# Editing a nanobody against an Hpt domain

The starting design was a 112-residue nanobody with no reliably predicted position on its target, an Hpt domain-containing protein from Acidaminococcaceae. All structures and outcomes here were computed, and none was tested experimentally.

Target sequence: MLSMESLKEYGVKTNEGLARCCNMEAFYFKMITASVNDANFDKLGKALEAKDLKEAFEAAHALKGVAGNLALDPLYDAICEIVEPLRAGEDRDYTEAYKKVTDARDRLIAII

Starting nanobody: EVQLVESGGGLVQAGGSLRLSCVASGIDVSKNMMAWYRQPPGNERDWVATIFGDASNVADSVKGRFTVSRDNAKNTLYLQMNSLEPEDTATYYCWDFFSGIWGQGTLVTVSS

Computed backbone of the complex, before any changes:
Amino acid sequence: MLSMESLKEYGVKTNEGLARCCNMEAFYFKMITASVNDANFDKLGKALEAKDLKEAFEAAHALKGVAGNLALDPLYDAICEIVEPLRAGEDRDYTEAYKKVTDARDRLIAII
Amino acid sequence: EVQLVESGGGLVQAGGSLRLSCVASGIDVSKNMMAWYRQPPGNERDWVATIFGDASNVADSVKGRFTVSRDNAKNTLYLQMNSLEPEDTATYYCWDFFSGIWGQGTLVTVSS
Repeated sequence: MLSMESLKEYGVKTNEGLARCCNMEAFYFKMITASVNDANFDKLGKALEAKDLKEAFEAAHALKGVAGNLALDPLYDAICEIVEPLRAGEDRDYTEAYKKVTDARDRLIAII
Repeated sequence: EVQLVESGGGLVQAGGSLRLSCVASGIDVSKNMMAWYRQPPGNERDWVATIFGDASNVADSVKGRFTVSRDNAKNTLYLQMNSLEPEDTATYYCWDFFSGIWGQGTLVTVSS
């Protein structure tokens, strides 16, 4: 169940995220819930399977923006680890990096 | 397709004022959560202000000096910056929460 306490336990900088949402707690929780359902998670996975590094970067970059602005640090950090090699166009095995992203997302889903 | 274009940056003396603009296309600024961020030289991007509906908020460091607003007819977001300090020197970006799109930024330099 979403609460300021459960978000803090997950690793969210709740004061920063709430301030960015104009101190509207219910809206902040709504935005966090929407973020875990972002279509770019699926787009990232599909792009990586297709080895389409440009599409993968675009999806990861969009997720980075959302996670950063909601102060979702564990998810943000995981996305940063995949987005930088994708920005550089590195042809590598992204399986573990993608798993870190989806694991961070799933841990957040578990508290909703 | 969402595009955000910032303008209004420049060189200003400490104590001066500037108004930044962010012209949006592909979204309706009156229905979206819009924000200003800034990236000081050599530093991470920091949240400055958010506007959504009738609510707005600004970062503590600029409270009383910066005001966020919008002109719905022009689909444009504004940041009014008063009492500028050298510490406000940064590239300023507008950001749309729902699309995750950033503008290209506009540089503000505040001289002492």

Residues are numbered sequentially along each chain, not by an antibody scheme. Each variant was made from and compared with the parent, the best design up to that point.

## The CDR2 loop

T50D, in the nanobody's CDR2, ranked worse than the parent. It swapped a small neutral side chain for an acidic one, but neither design settled clearly on the target, so contacts could not explain the drop.

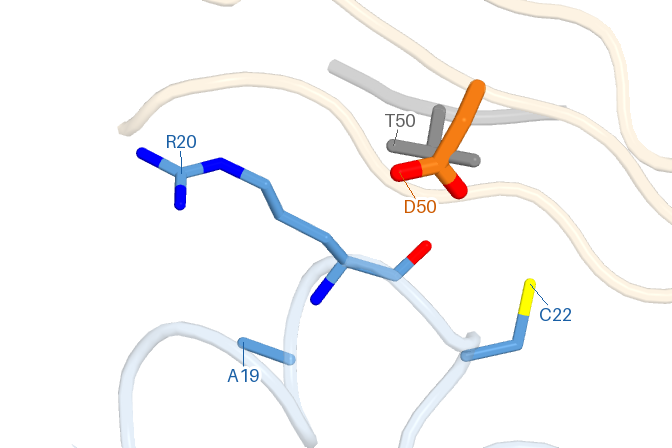
T50D is shown near target Ala19, Arg20 and Cys22, with the old side chain gray, the new one orange and target residues blue. Throughout, dashed lines are the polar contacts of just the one model drawn; a bond that most other predictions lack is treated as absent in the text.

Pairing T50F with S56E in the same loop also ranked worse. An aromatic ring and an added negative charge left the placement uncertain, and the starting design remained the parent.

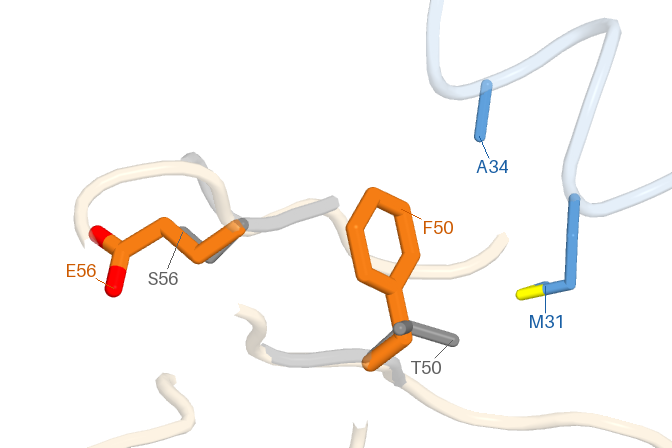
T50F and S56E appear with target Met31 and Ala34, the old binder overlaid on the new pose.

## CDR3 and CDR1

G100P, in CDR3, ranked far better and became the parent. The nanobody now took a defined position, although Pro100 only grazed target Val66. Glycine is flexible and proline restricts the backbone, so the gain may have come more from shaping the loop than from this light contact.

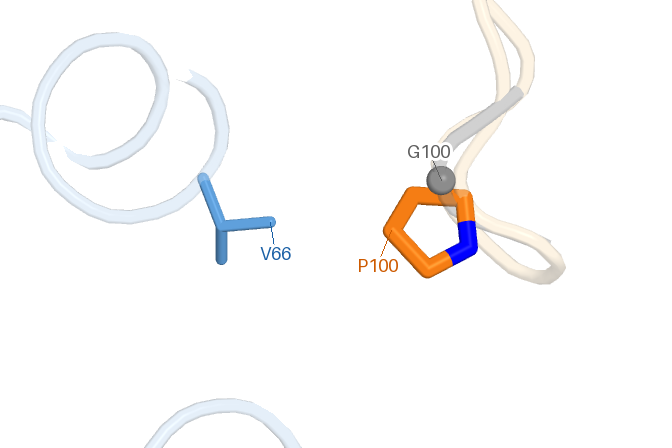
G100P is shown beside target Val66, with the old binder overlaid on the new pose.

With M33L in CDR1 and F52I in CDR2, the design ranked far worse. In the parent, binder Met33 lay against target Cys21 and Phe27, and binder Phe52 against target Met24. Both replacements were hydrophobic, yet the pose became uncertain, suggesting that shape mattered at one or both sites.

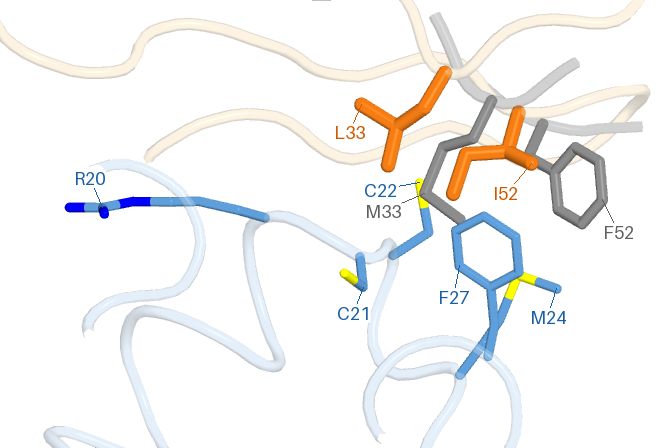
M33L and F52I are drawn with target Cys21, Met24 and Phe27.

The variant combining M33Q with the CDR3 edit F98P ranked far worse too, and had no dependable placement. Binder Phe98 had rested on target Phe27 and Met31, sharing that hydrophobic patch with binder Met33. A polar glutamine, a backbone-constraining proline or both could have been responsible.

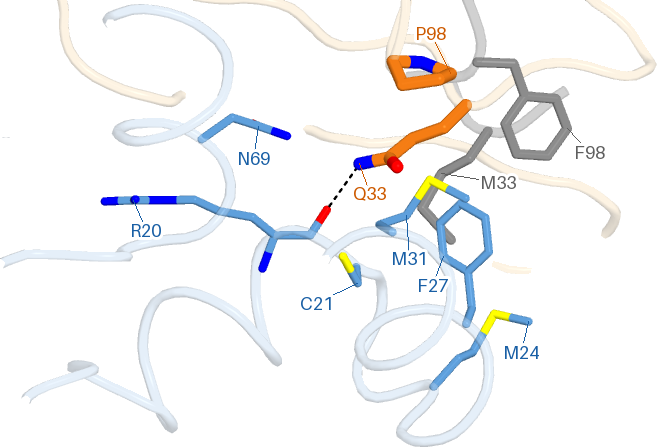
M33Q and F98P appear near target Cys21, Phe27 and Met31.

N32H in CDR1 together with S56T in CDR2 ranked far better, and both were carried forward. Binder position 32 made no lasting contact before or after, and Thr56 brushed target Cys22 as serine had.

The differences lay elsewhere: binder Trp95 gained contact with target Val66 and binder Phe97 with target Leu70, while binder Met33 left target Phe27. The edits may have indirectly improved how CDR3 sat, but neither could be credited alone.

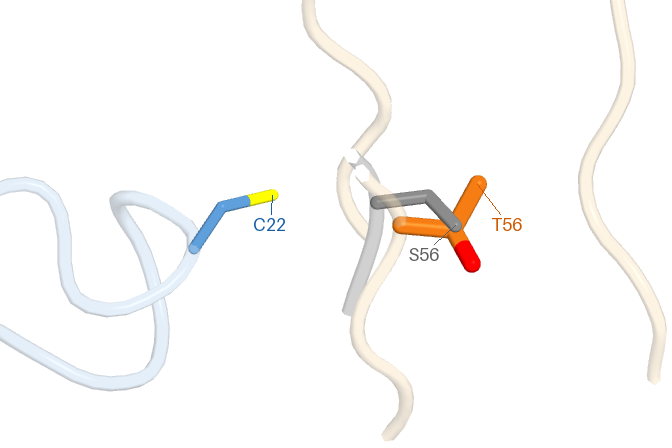
S56T is shown next to target Cys22.

K31E, a charge reversal in CDR1, ranked worse. Neither lysine nor glutamate touched the target consistently, so the contacts offered no explanation.

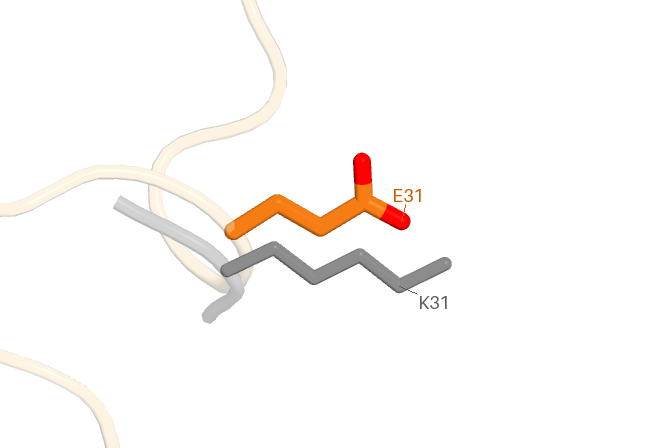
K31E is shown with no target residue close enough to draw.

## CDR2 and CDR3 side chains

T50S left the ranking about level, and the parent was kept. Serine preserved the hydrogen bond from binder position 50 to the backbone of target Arg20 but lost threonine's packing against Arg20 and Cys22. Nearby contacts also shifted, mostly around target Phe27. The shared hydroxyl appeared to matter more than threonine's methyl group.

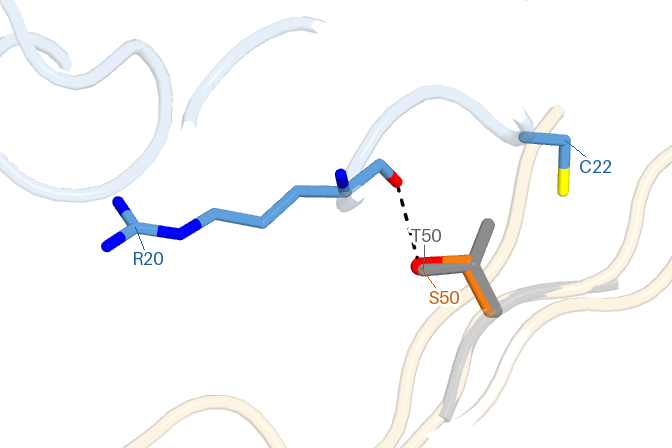
T50S is drawn with target Arg20 and Cys22.

I51K with P100G ranked far worse. Binder position 51 skimmed target Cys22 either way. Pro100, however, had by now settled against target Val66, and glycine lost that contact, while binder Phe97 lost target Leu70. This agreed with the earlier benefit of proline, although the lysine may also have contributed.

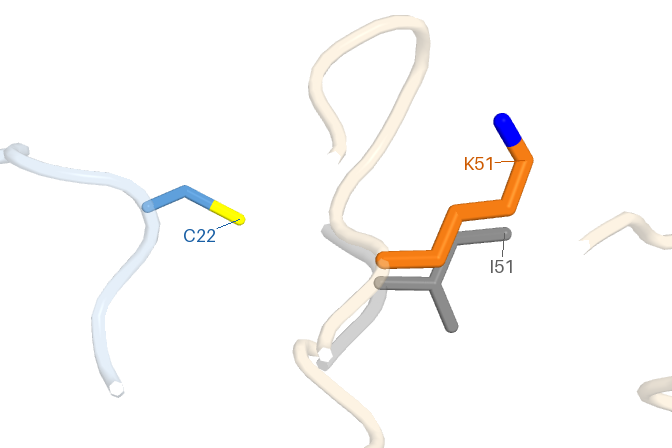
I51K appears beside target Cys22.

The single CDR3 edit F97D ranked far worse. The parent's ring had nestled among target Arg20, Asn69 and Leu70, and with aspartate the pose was no longer clear. Even with an arginine nearby, a small acidic group apparently could not replace that broad nonpolar surface.

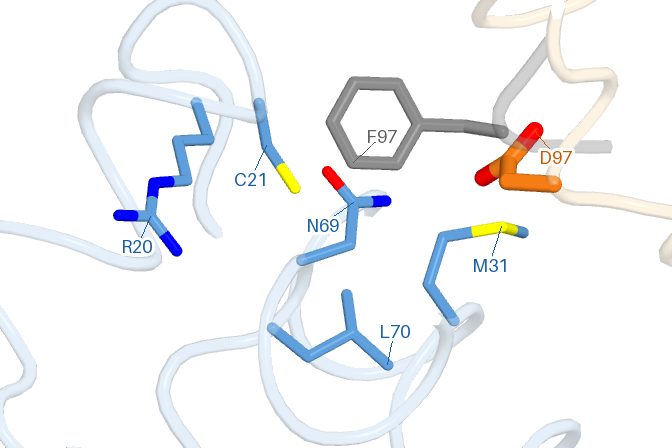
F97D is shown among target Arg20, Asn69 and Leu70.

Combining I51F with F97V likewise ranked far worse and left the placement uncertain. Valine is hydrophobic but may have been too short to span the target residues that binder Phe97 reached. Extra bulk at binder position 51, on the edge of the interface, was another possible cause.

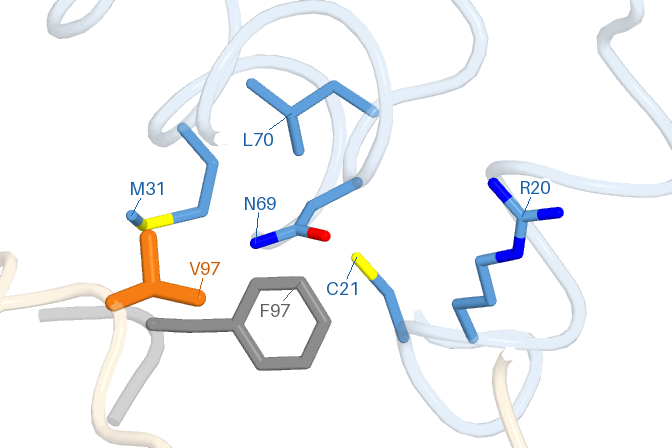
F97V is drawn with target Arg20, Asn69 and Leu70.

A variant with three CDR2 edits, T50V, I51L and N57F, ranked far worse. In the parent, Thr50 and Asn57 hydrogen-bonded to the target backbone at Arg20 and Ala19 respectively, and both leaned on target Cys22. Valine and phenylalanine side chains cannot form those bonds, which may explain why no clear pose remained, though the edits were not separated.

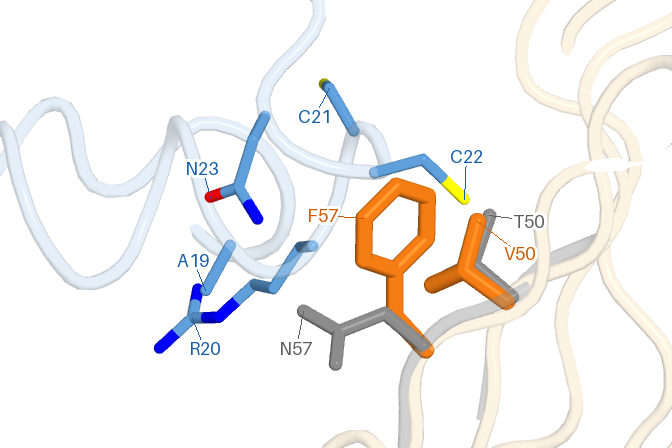
N57F and T50V appear near target Ala19, Arg20 and Cys22, with the variant overlaid on the parent's pose.

T50E plus W95F ranked far worse, again without a reliable pose. Glutamate put a longer, charged side chain where binder Thr50 had met the target backbone. In CDR3, phenylalanine shrank the ring that had covered target Val66 and Asn69. Either change could have unsettled the interface.

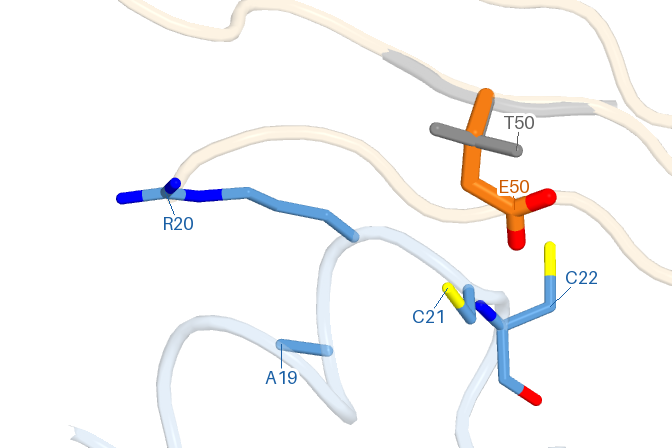
T50E is shown near target Arg20 and Cys22, with the variant overlaid on the parent's pose.

## CDR3 against the target helices

T56F and P100V together ranked far worse. The direct contacts looked similar, with binder Phe56 just reaching target Cys22 and binder Val100 still against target Val66. However, binder Trp95 lost target Val66 and binder Phe97 lost target Leu70. Valine may have supplied proline's contact without its hold on the loop, although T56F could share the blame.

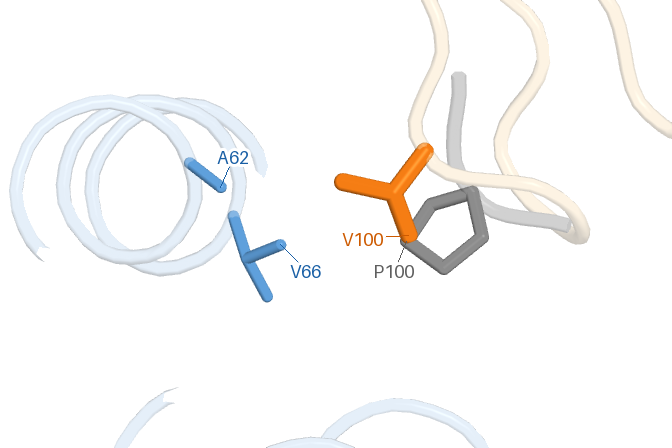
P100V is drawn with target Ala62 and Val66.

F98N ranked about the same as the parent and was not kept. Asparagine stayed against target Phe27 but lost target Met31. Meanwhile, binder Met33 and Phe97 both picked up target Phe27, and Phe97 also reached target Cys21. An aromatic ring at position 98 thus seemed dispensable, perhaps because its neighbours compensated.

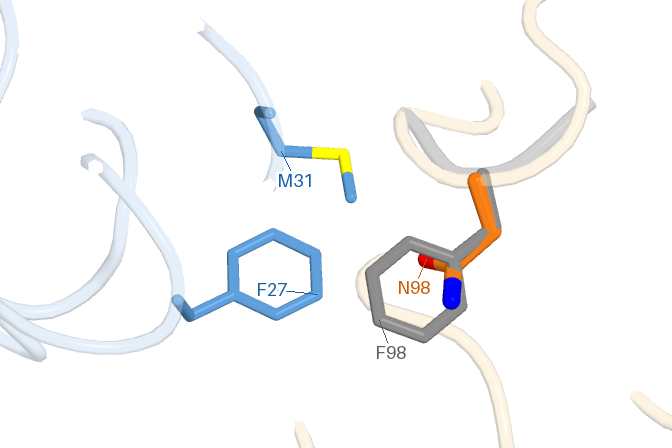
F98N appears beside target Phe27 and Met31.

With W95Y and F98P, the design ranked worse. Binder Tyr95 gained a hydrogen bond to target Asn69 but gave up target Val66, and binder Pro98 scarcely reached target Phe27 and Met31. Binder Phe97 also lost target Leu70. The new bond and some added contacts with target Phe27 apparently did not offset these losses.

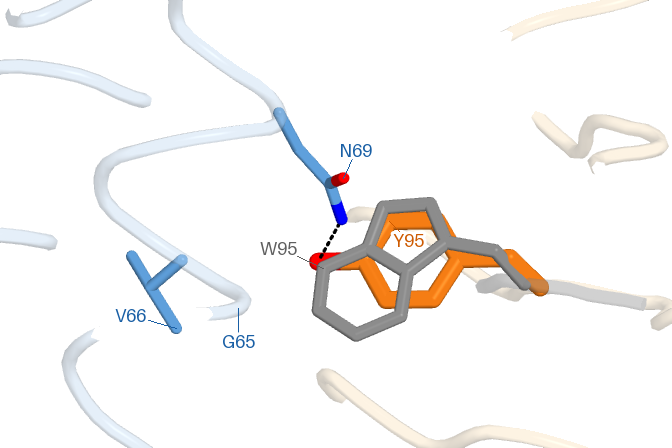
W95Y is shown with target Gly65, Val66 and Asn69.

D28P, K31E and F98Q together ranked better and gave the next parent. The two CDR1 positions made no persistent target contact before or after. Binder Gln98 kept both target Phe27 and Met31, while binder Met33 regained target Phe27 and binder Phe97 added target Cys21.

Glutamine is longer than asparagine, which may explain its reach. Still, no single edit could be credited, and K31E alone had ranked worse.

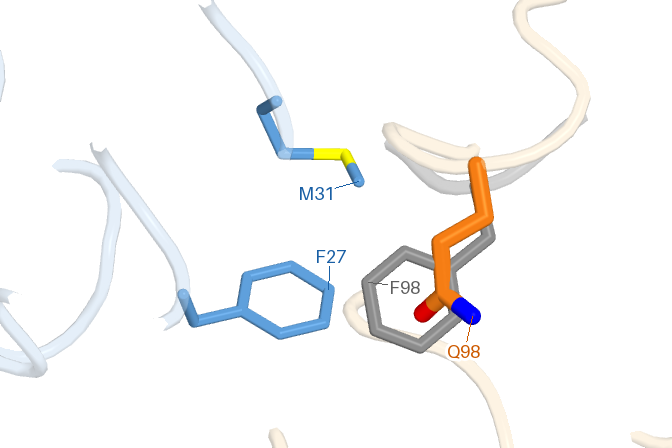
F98Q is drawn beside target Phe27 and Met31.

F97W ranked worse than this parent. The larger ring kept all of phenylalanine's partners and added target Phe27. Elsewhere, binder Phe52, Trp95 and Gln98 lost target Phe27, Val66 and Met31 respectively, suggesting that tryptophan gained its contact by disturbing the surrounding fit.

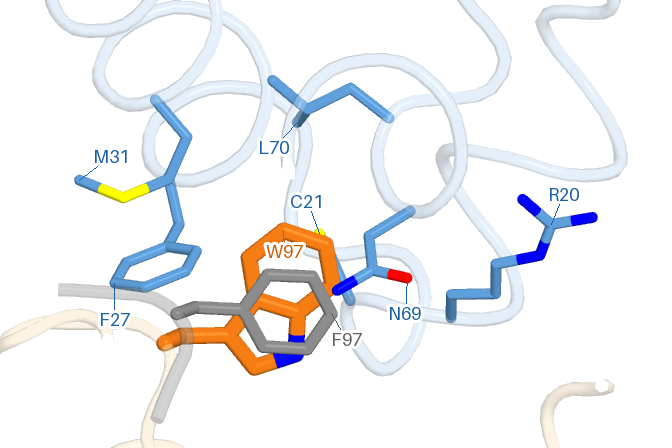
F97W appears among target Arg20, Cys21, Phe27, Asn69 and Leu70.

## The whole interface

The best design carried D28P, K31E, N32H, S56T, F98Q and G100P. It ranked far better than the start and had a confidently predicted interface.

Final nanobody: EVQLVESGGGLVQAGGSLRLSCVASGIPVSEHMMAWYRQPPGNERDWVATIFGDATNVADSVKGRFTVSRDNAKNTLYLQMNSLEPEDTATYYCWDFQSPIWGQGTLVTVSS

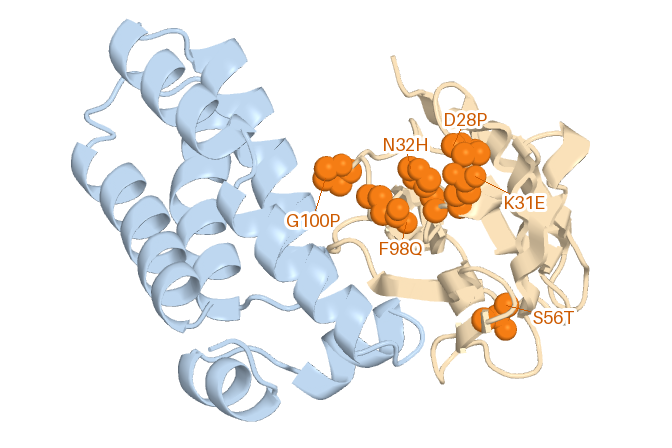
The final complex is shown with the target pale blue, the binder pale orange and side chains that differ from the start as orange spheres.

In CDR3, the predictions favored proline at 100 against target Val66, tryptophan at 95 over target Gly65, Val66 and Asn69, and phenylalanine at 97 among target Arg20, Cys21, Asn69 and Leu70. Binder position 98 accepted an aromatic or an amide side chain beside target Phe27.

Along the target backbone at Ala19 and Arg20, they favored small hydrogen-bonding residues: threonine or serine at binder position 50, with asparagine retained at 57. Binder Met33 and Phe52 covered the hydrophobic patch of target Cys21, Met24 and Phe27. The unedited framework added modelled contacts, with Tyr37 and Trp102 on target Asn69, Trp47 on target Ala19 and Arg20, and a salt bridge from Glu44 to target Lys64.

The clearest things to avoid in the binder were glycine at 100, an acidic residue at 50, and aspartate or tryptophan at 97. Proline at 98, valine at 97 or 100, and replacements at 33, 51, 52, 57 or 95 were also disfavored, though only in combinations. Overall, the predictions favored a restrained CDR3 with well-fitting rings, and small polar groups facing the target backbone.